Q: How can a small protein grip a site where exposed strand backbone and greasy side chains lie beside charged loops, all competing with water? The target is Excinuclease ABC subunit B from Loktanella, possibly one domain of it.

Target sequence: MRVLAAILLTCAAQPAAAWTFTPDPICKMIQPTETGSITVTYDPATGEYAMMLTRVTDNWVPSDRLTMAFLGARPFQISTDRHVLSDNDTRLTVTDTGFGNVLDGLQFNDVAQVRSGDQTMTIHLAGAAAAVAAFRNCPAPQLS

Starting minibinder, 73 residues: QEPLTPEERQWKEAWDAFWEEYRAYKAANPGYRSDDSFFIQVYSYTGPDGYRYFDFYLGDHFFPRIRIPPPPR

Backbone model:
Amino acid sequence: MRVLAAILLTCAAQPAAAWTFTPDPICKMIQPTETGSITVTYDPATGEYAMMLTRVTDNWVPSDRLTMAFLGARPFQISTDRHVLSDNDTRLTVTDTGFGNVLDGLQFNDVAQVRSGDQTMTIHLAGAAAAVAAFRNCPAPQLS
Amino acid sequence: QEPLTPEERQWKEAWDAFWEEYRAYKAANPGYRSDDSFFIQVYSYTGPDGYRYFDFYLGDHFFPRIRIPPPPR
């Protein structure tokens, strides 16, 4: 009768691999990682996209460039020198009016590896394709 | 912390070479903006000569192709 106890322990150790999408108050998708999280937003009122990479156990060290390598079915890399640190250097943000390469990288690959100087963040993309598809079809309806 | 693999070193070498070219490009084109959130996109492939080739783009601007010898066997 207690065979389910081992199964319950296995379920309690479920990996943090599920991408989530929410349409309110702005279009947002988020994935926790082992070292923090990635959040991508689109605000239809301003036309602005943002990507936020947050560390929870430490902080980003300032660096001249941020590089993101997408590994999987459609591999490529992107890089920028326009990222900004905030929240005591725990949050790294890139904003722009177009995110096509970010969204393609997340949608069509298995892993994204972020690098800033000697620091890394590994983002698992299982479930990202569905979240990106929903994100591309947003704006969200206004709710209260 | 693990040392870089041969492939990671090639990518680092390619990116380092590109950023030198990009510095000159920015100086010559101070008003340029891309429509994408990340300004630079790159693809790599292995040519028939065994060399790795890296094609860098900033929006619709194509940079000179970077060529890296294969890693030692």

A: The starting design pairs its first strand with a target strand, while its first helix and a loop cover the neighboring surface. Every structure and binding effect described here is computed, not measured.

Q: Each step edits the running best. What happens with Trp11 to Phe, in the binder's first helix?

A: Predicted affinity decreases sharply. Trp11 rests against the target's Gln77, whereas the Phe variant has no reliable bound arrangement. The smaller ring may cover too little of that surface, and Trp stays.

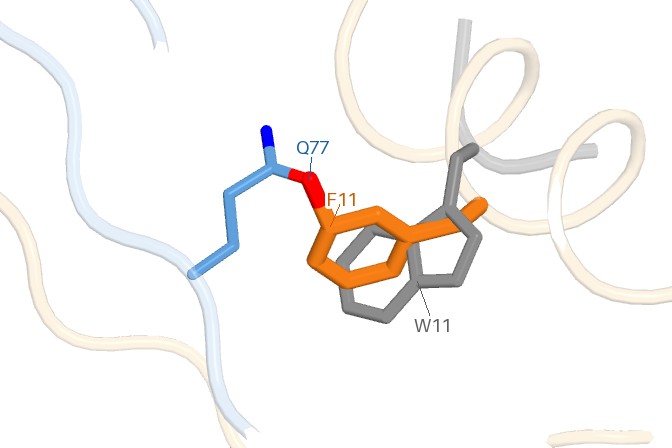
Trp11 to Phe beside target Gln77, with the old side chain gray, the new one orange and target residues blue. Dashes in these pictures mark polar contacts in a single prediction; the discussion ignores those that don't recur across predictions.

Q: What about Tyr22 to Val in that helix, with Phe38 to Leu in the loop?

A: This variant is expected to be a much weaker binder, and its placement is uncertain. Tyr22 only grazes target Asp81, but Phe38 nestles among target Met51, Met68, Ile78, Thr80, Val94 and Val102. Leu may underfill this largely hydrophobic pocket, though either edit could contribute.

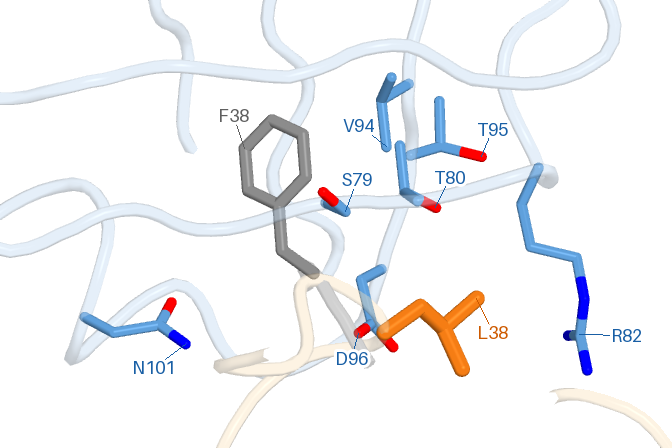
Phe38 to Leu, with target residues including Thr80, Val94 and Asn101.

Q: And Trp19 to Tyr in the helix, with Phe39 to Asn in the loop?

A: Predicted affinity increases, and both edits enter the running best. Tyr19 keeps Trp's contact with target Arg65 but leaves Thr80 and Asp81. Where Phe39 leans on target Arg82, Asn39 hydrogen-bonds to Arg65 and pairs backbones with Ser79. Binder Ser34 and Ser37 gain hydrogen bonds too, although Lys26 loses its salt bridge. A better-seated loop is plausible, but neither edit can take sole credit.

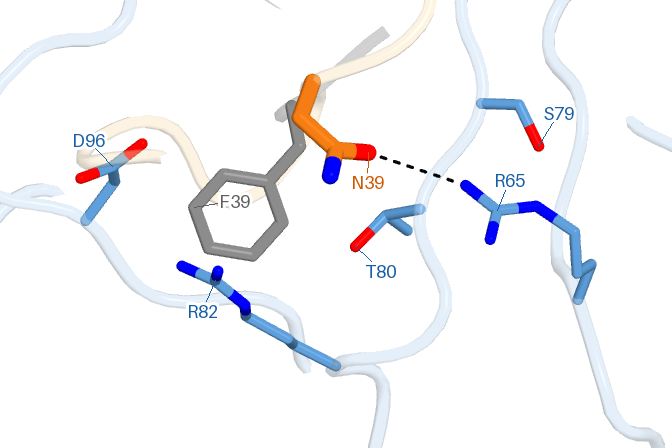
Phe39 to Asn, with target residues including Arg65, Ser79 and Arg82.

Q: What does Val42 to Ala do in the first strand?

A: The design is predicted to bind more tightly, so Ala42 carries forward. The backbone hydrogen bond to target Gln77 survives, while Val's side-chain contact with it disappears. Less bulk may let the paired strands settle more comfortably.

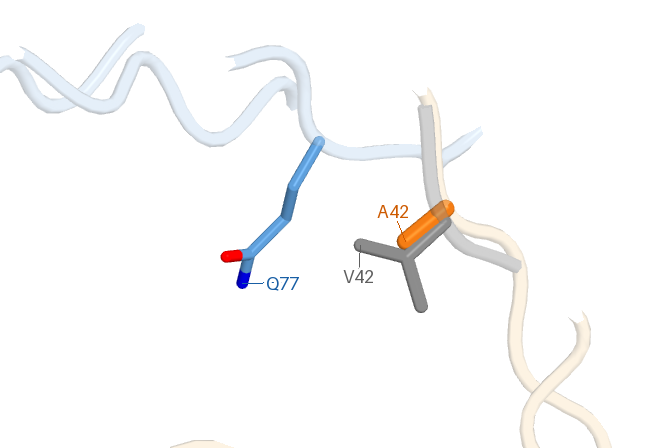
Val42 to Ala beside target Gln77.

Q: Suppose the step is Phe38 to Gln, with Ile40 to Glu in the first strand?

A: Predicted affinity decreases greatly. No dependable complex emerges to compare with Phe38's pocket contacts or Ile40's backbone bond to target Ser79. Burying a polar amide among greasy groups is probably costly, and Glu40 may add to the loss.

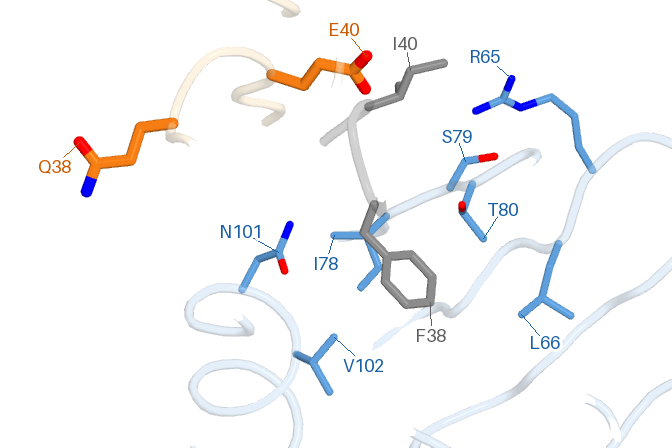
Phe38 to Gln and Ile40 to Glu, overlaid on the earlier pose near target Ile78, Ser79 and Val102.

Q: How does Ile40 to Phe fare alone?

A: It is predicted to bind far more weakly. Phe keeps the backbone bond to target Ser79 and adds side-chain contact there, but binder Asn39 loses its own bond to Ser79. Meanwhile binder Trp15 gains contact with target Gln77 and Ile78, and binder Asp16 forms a salt bridge with target Arg65. The ring may fit awkwardly, though these contacts do not explain so large a loss.

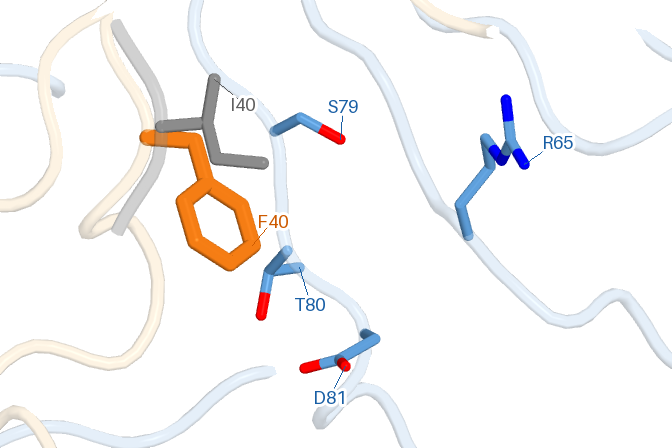
Ile40 to Phe near target Arg65, Ser79, Thr80 and Asp81.

Q: What of Ala24 to Arg in the first helix, with Pro64 to Ile in the third strand?

A: The result is expected to be a stronger binder and becomes the running best. Neither position touches the target consistently, before or after. The shifts at binder Trp15, Asp16 and Asn39 match those of the previous step, so they cannot alone explain the gain. An effect on the binder's own fold is possible.

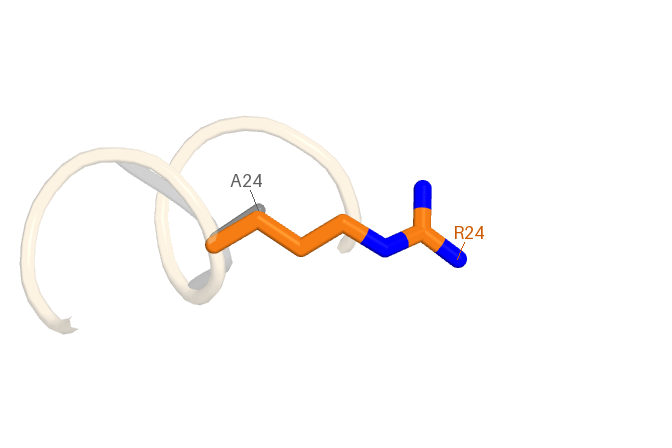
Ala24 to Arg, with the old binder overlaid on the new pose and no target residue near enough to draw.

Q: And Gln41 to Asp with Tyr43 to Asp, both in the first strand?

A: Predicted affinity is essentially unchanged, and the running best stands. Position 41 trades packing against target Asn101 for a hydrogen bond to it, while position 43 lets go of target Phe76. Either these contacts matter little or the changes offset each other.

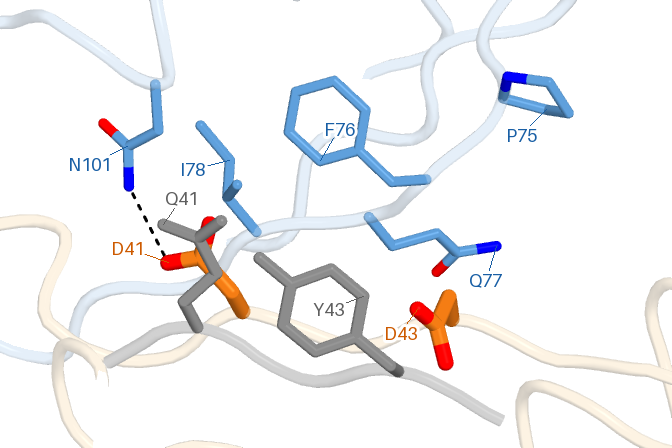
Gln41 to Asp and Tyr43 to Asp, with target residues including Phe76 and Asn101.

Q: What follows from Lys26 to Ala, in the first helix?

A: Predicted affinity decreases. In the running best, Lys26 again forms a salt bridge with target Asp81, which Ala cannot do. The links from binder Asp16 to target Arg65 and from binder Tyr19 to target Ser79 also go, as does a hydrogen bond to target Arg82. The lysine may help position the whole helix, and it stays.

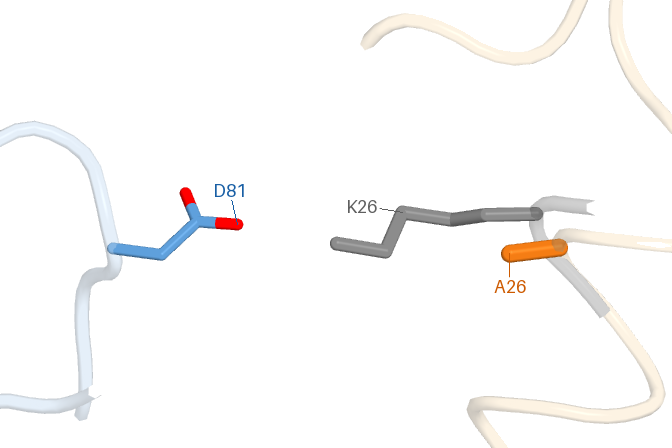
Lys26 to Ala beside target Asp81.

Q: How about Asn39 to Asp together with Ala42 to Phe?

A: That pair is predicted to bind more weakly. Asn39 now only brushes target Ser79; Asp bonds to its backbone and pairs with target Arg65, but also approaches the target's negative Asp81. Phe42 presses against target Thr67 and Gln77, where binder Trp11 and Trp15 lose some contacts. Repulsion, crowding or both could be responsible.

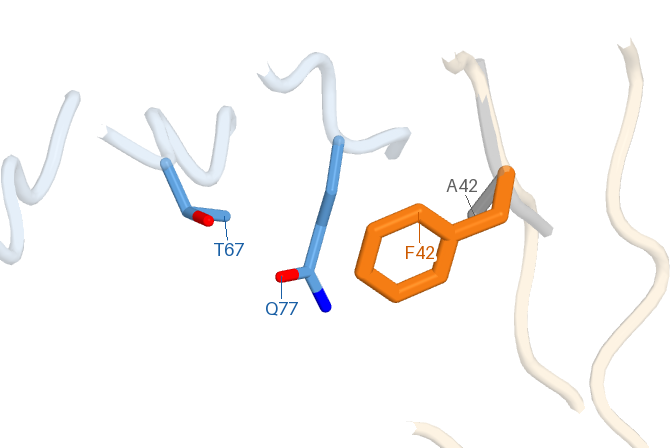
Ala42 to Phe beside target Thr67 and Gln77.

Q: And Phe38 to Lys with Ala42 to Gln?

A: A much weaker binder is expected, with no trustworthy docking position. Lys would bring a charge into the greasy pocket that Phe38 fills, and Gln would add bulk beside target Gln77. Their effects cannot be separated.

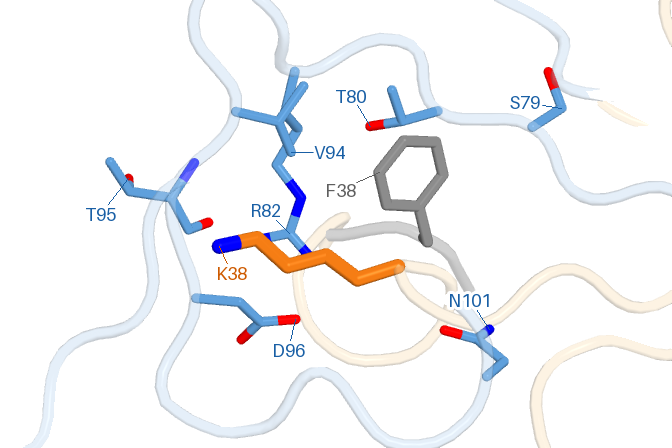
Phe38 to Lys, overlaid on the earlier pose near target Thr80, Val94 and Asn101.

Q: What happens in the loop with Ser37 to Val and Phe38 to Pro?

A: Predicted affinity decreases. Ser37 hydrogen-bonds with target Thr80, Thr95 and Asp96, whereas Val merely skims Arg82. Pro38 lies against target Asp96, giving up the pocket and the backbone bond to Asn101. Losing either the polar network or the aromatic anchor could account for the decline.

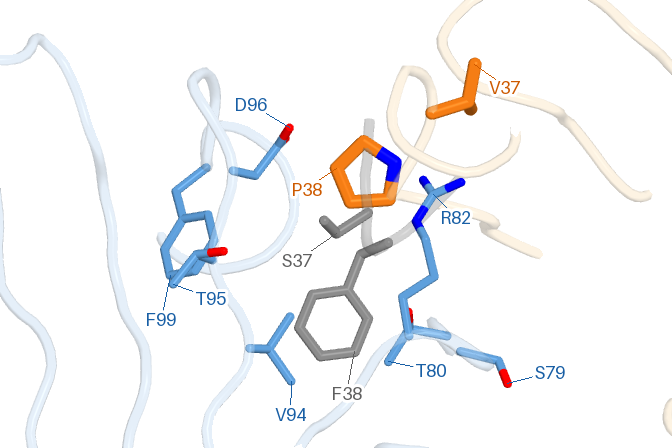
Ser37 to Val and Phe38 to Pro, with target residues including Arg82, Thr95 and Asp96.

Q: What does Asp16 to Glu do in the first helix?

A: The design is predicted to bind about as tightly, and Asp16 stays. Glu keeps the charge but loses the salt bridge to target Arg65. That pair seems to contribute little, as is common where water competes for charged groups.

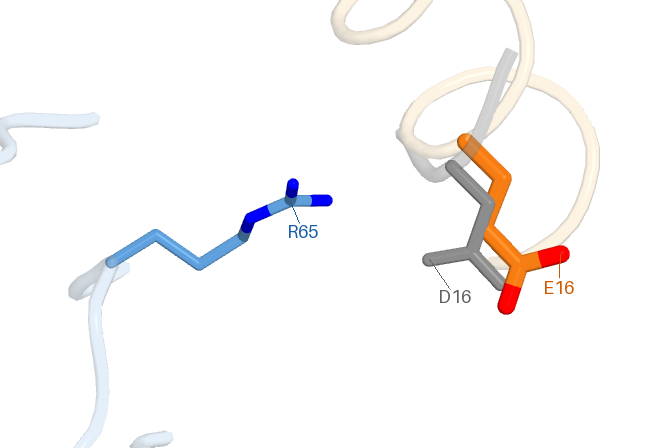
Asp16 to Glu beside target Arg65.

Q: And Glu8 to Gln in that helix, with Ile40 to Gln in the strand?

A: This is expected to be a weaker binder, for reasons the contacts do not reveal. Position 8 still just reaches target Gln113 and Arg115, and position 40 keeps its packing and backbone bond with target Ser79. Branched Ile may support the strand better, which would also fit the Phe and Glu variants, but Gln8 could share the blame.

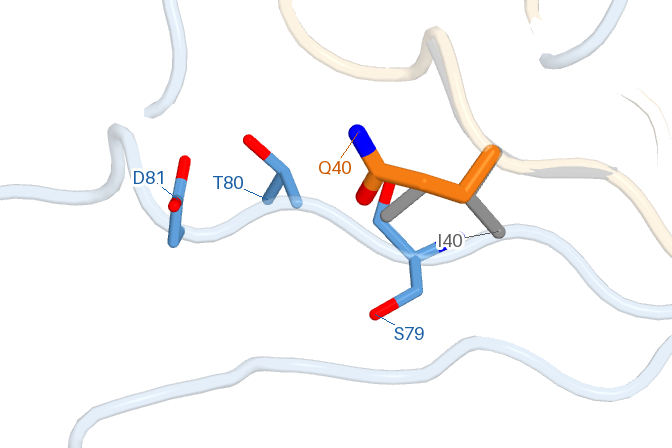
Ile40 to Gln near target Ser79, Thr80 and Asp81.

Q: How do Tyr19 to Ile and Ala42 to Gly fare together?

A: Predicted affinity decreases steeply. Tyr19 by now lies against target Arg65 and Ser79 and hydrogen-bonds to the latter, while Ile scarcely meets Arg65. Gly42 retains the backbone bond to target Gln77, but binder Trp15 loses its hold on target Thr67 and Gln77. Both the missing ring and a floppier strand may matter.

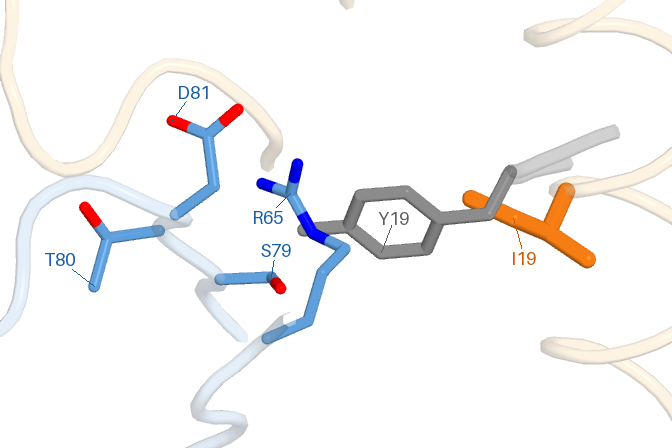
Tyr19 to Ile near target Arg65, Ser79, Thr80 and Asp81.

Q: What about Ser34 to Glu, in the loop?

A: It is predicted to bind more weakly. Ser34 hydrogen-bonds to target Arg82; Glu replaces that with packing and a salt bridge, but also sits close to target Asp81. Repulsion and lost hydrogen bonding probably outweigh the new attraction.

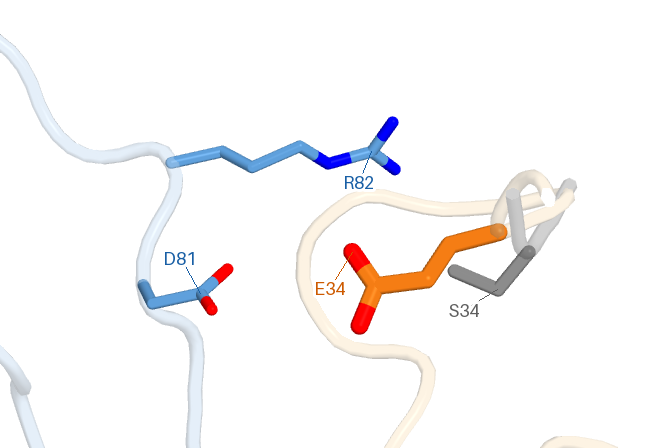
Ser34 to Glu beside target Asp81 and Arg82.

Q: And Tyr19 to Ala with Tyr22 to Asn, both in the first helix?

A: Predicted affinity decreases by a large margin. Neither new residue keeps a steady contact, so Tyr19's grip on target Arg65 and Ser79 and Tyr22's light touch on target Asp81 vanish. Binder Trp15 and Asp16 lose contacts as well. This again suggests a role for the ring at 19, without isolating it.

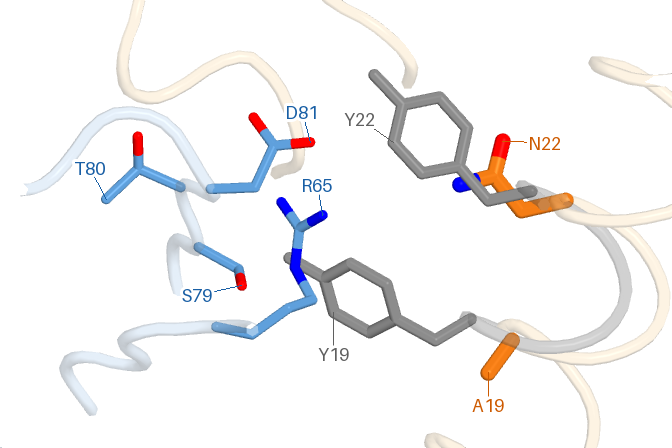
Tyr19 to Ala and Tyr22 to Asn near target Arg65, Ser79, Thr80 and Asp81.

Q: Which design is best overall?

A: The one carrying Trp19 to Tyr, Ala24 to Arg, Phe39 to Asn, Val42 to Ala and Pro64 to Ile. It is predicted to bind far more tightly than the start, with a confidently modelled interface.

Final sequence: QEPLTPEERQWKEAWDAFYEEYRRYKAANPGYRSDDSFNIQAYSYTGPDGYRYFDFYLGDHFFIRIRIPPPPR

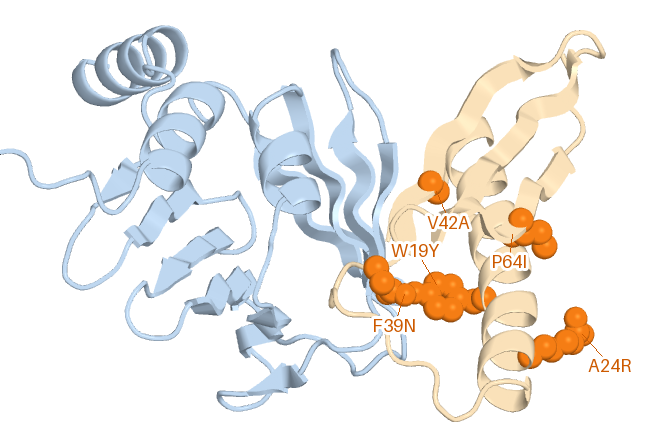
The whole final complex, with the target pale blue, the binder pale orange and side chains that differ from the start as orange spheres.

Q: So what does this target want from a binder?

A: The predictions favor a strand that pairs with target Gln77 and Ser79, with Ile at binder position 40 and a small Ala at 42. They also favor binder Phe38 in the hydrophobic pocket, although every replacement there comes with a second edit.

Along the binder's helix, they favor Trp11 against target Gln77, Lys26 opposite target Asp81 and, less certainly, Tyr19 over target Arg65 and Ser79. Binder Trp15 makes broad contact but is untested. In the binder's loop, small neutral hydrogen-bonding residues appear to suit the site, most clearly Ser34 and possibly Ser37 and Asn39. Binder positions 16, 41 and 43 look more tolerant.

The predictions argue against Phe at 40, extra bulk at 42, losing the rings at 19 or 38, and negative charge near target Asp81, even where it gains a salt bridge to a neighboring arginine.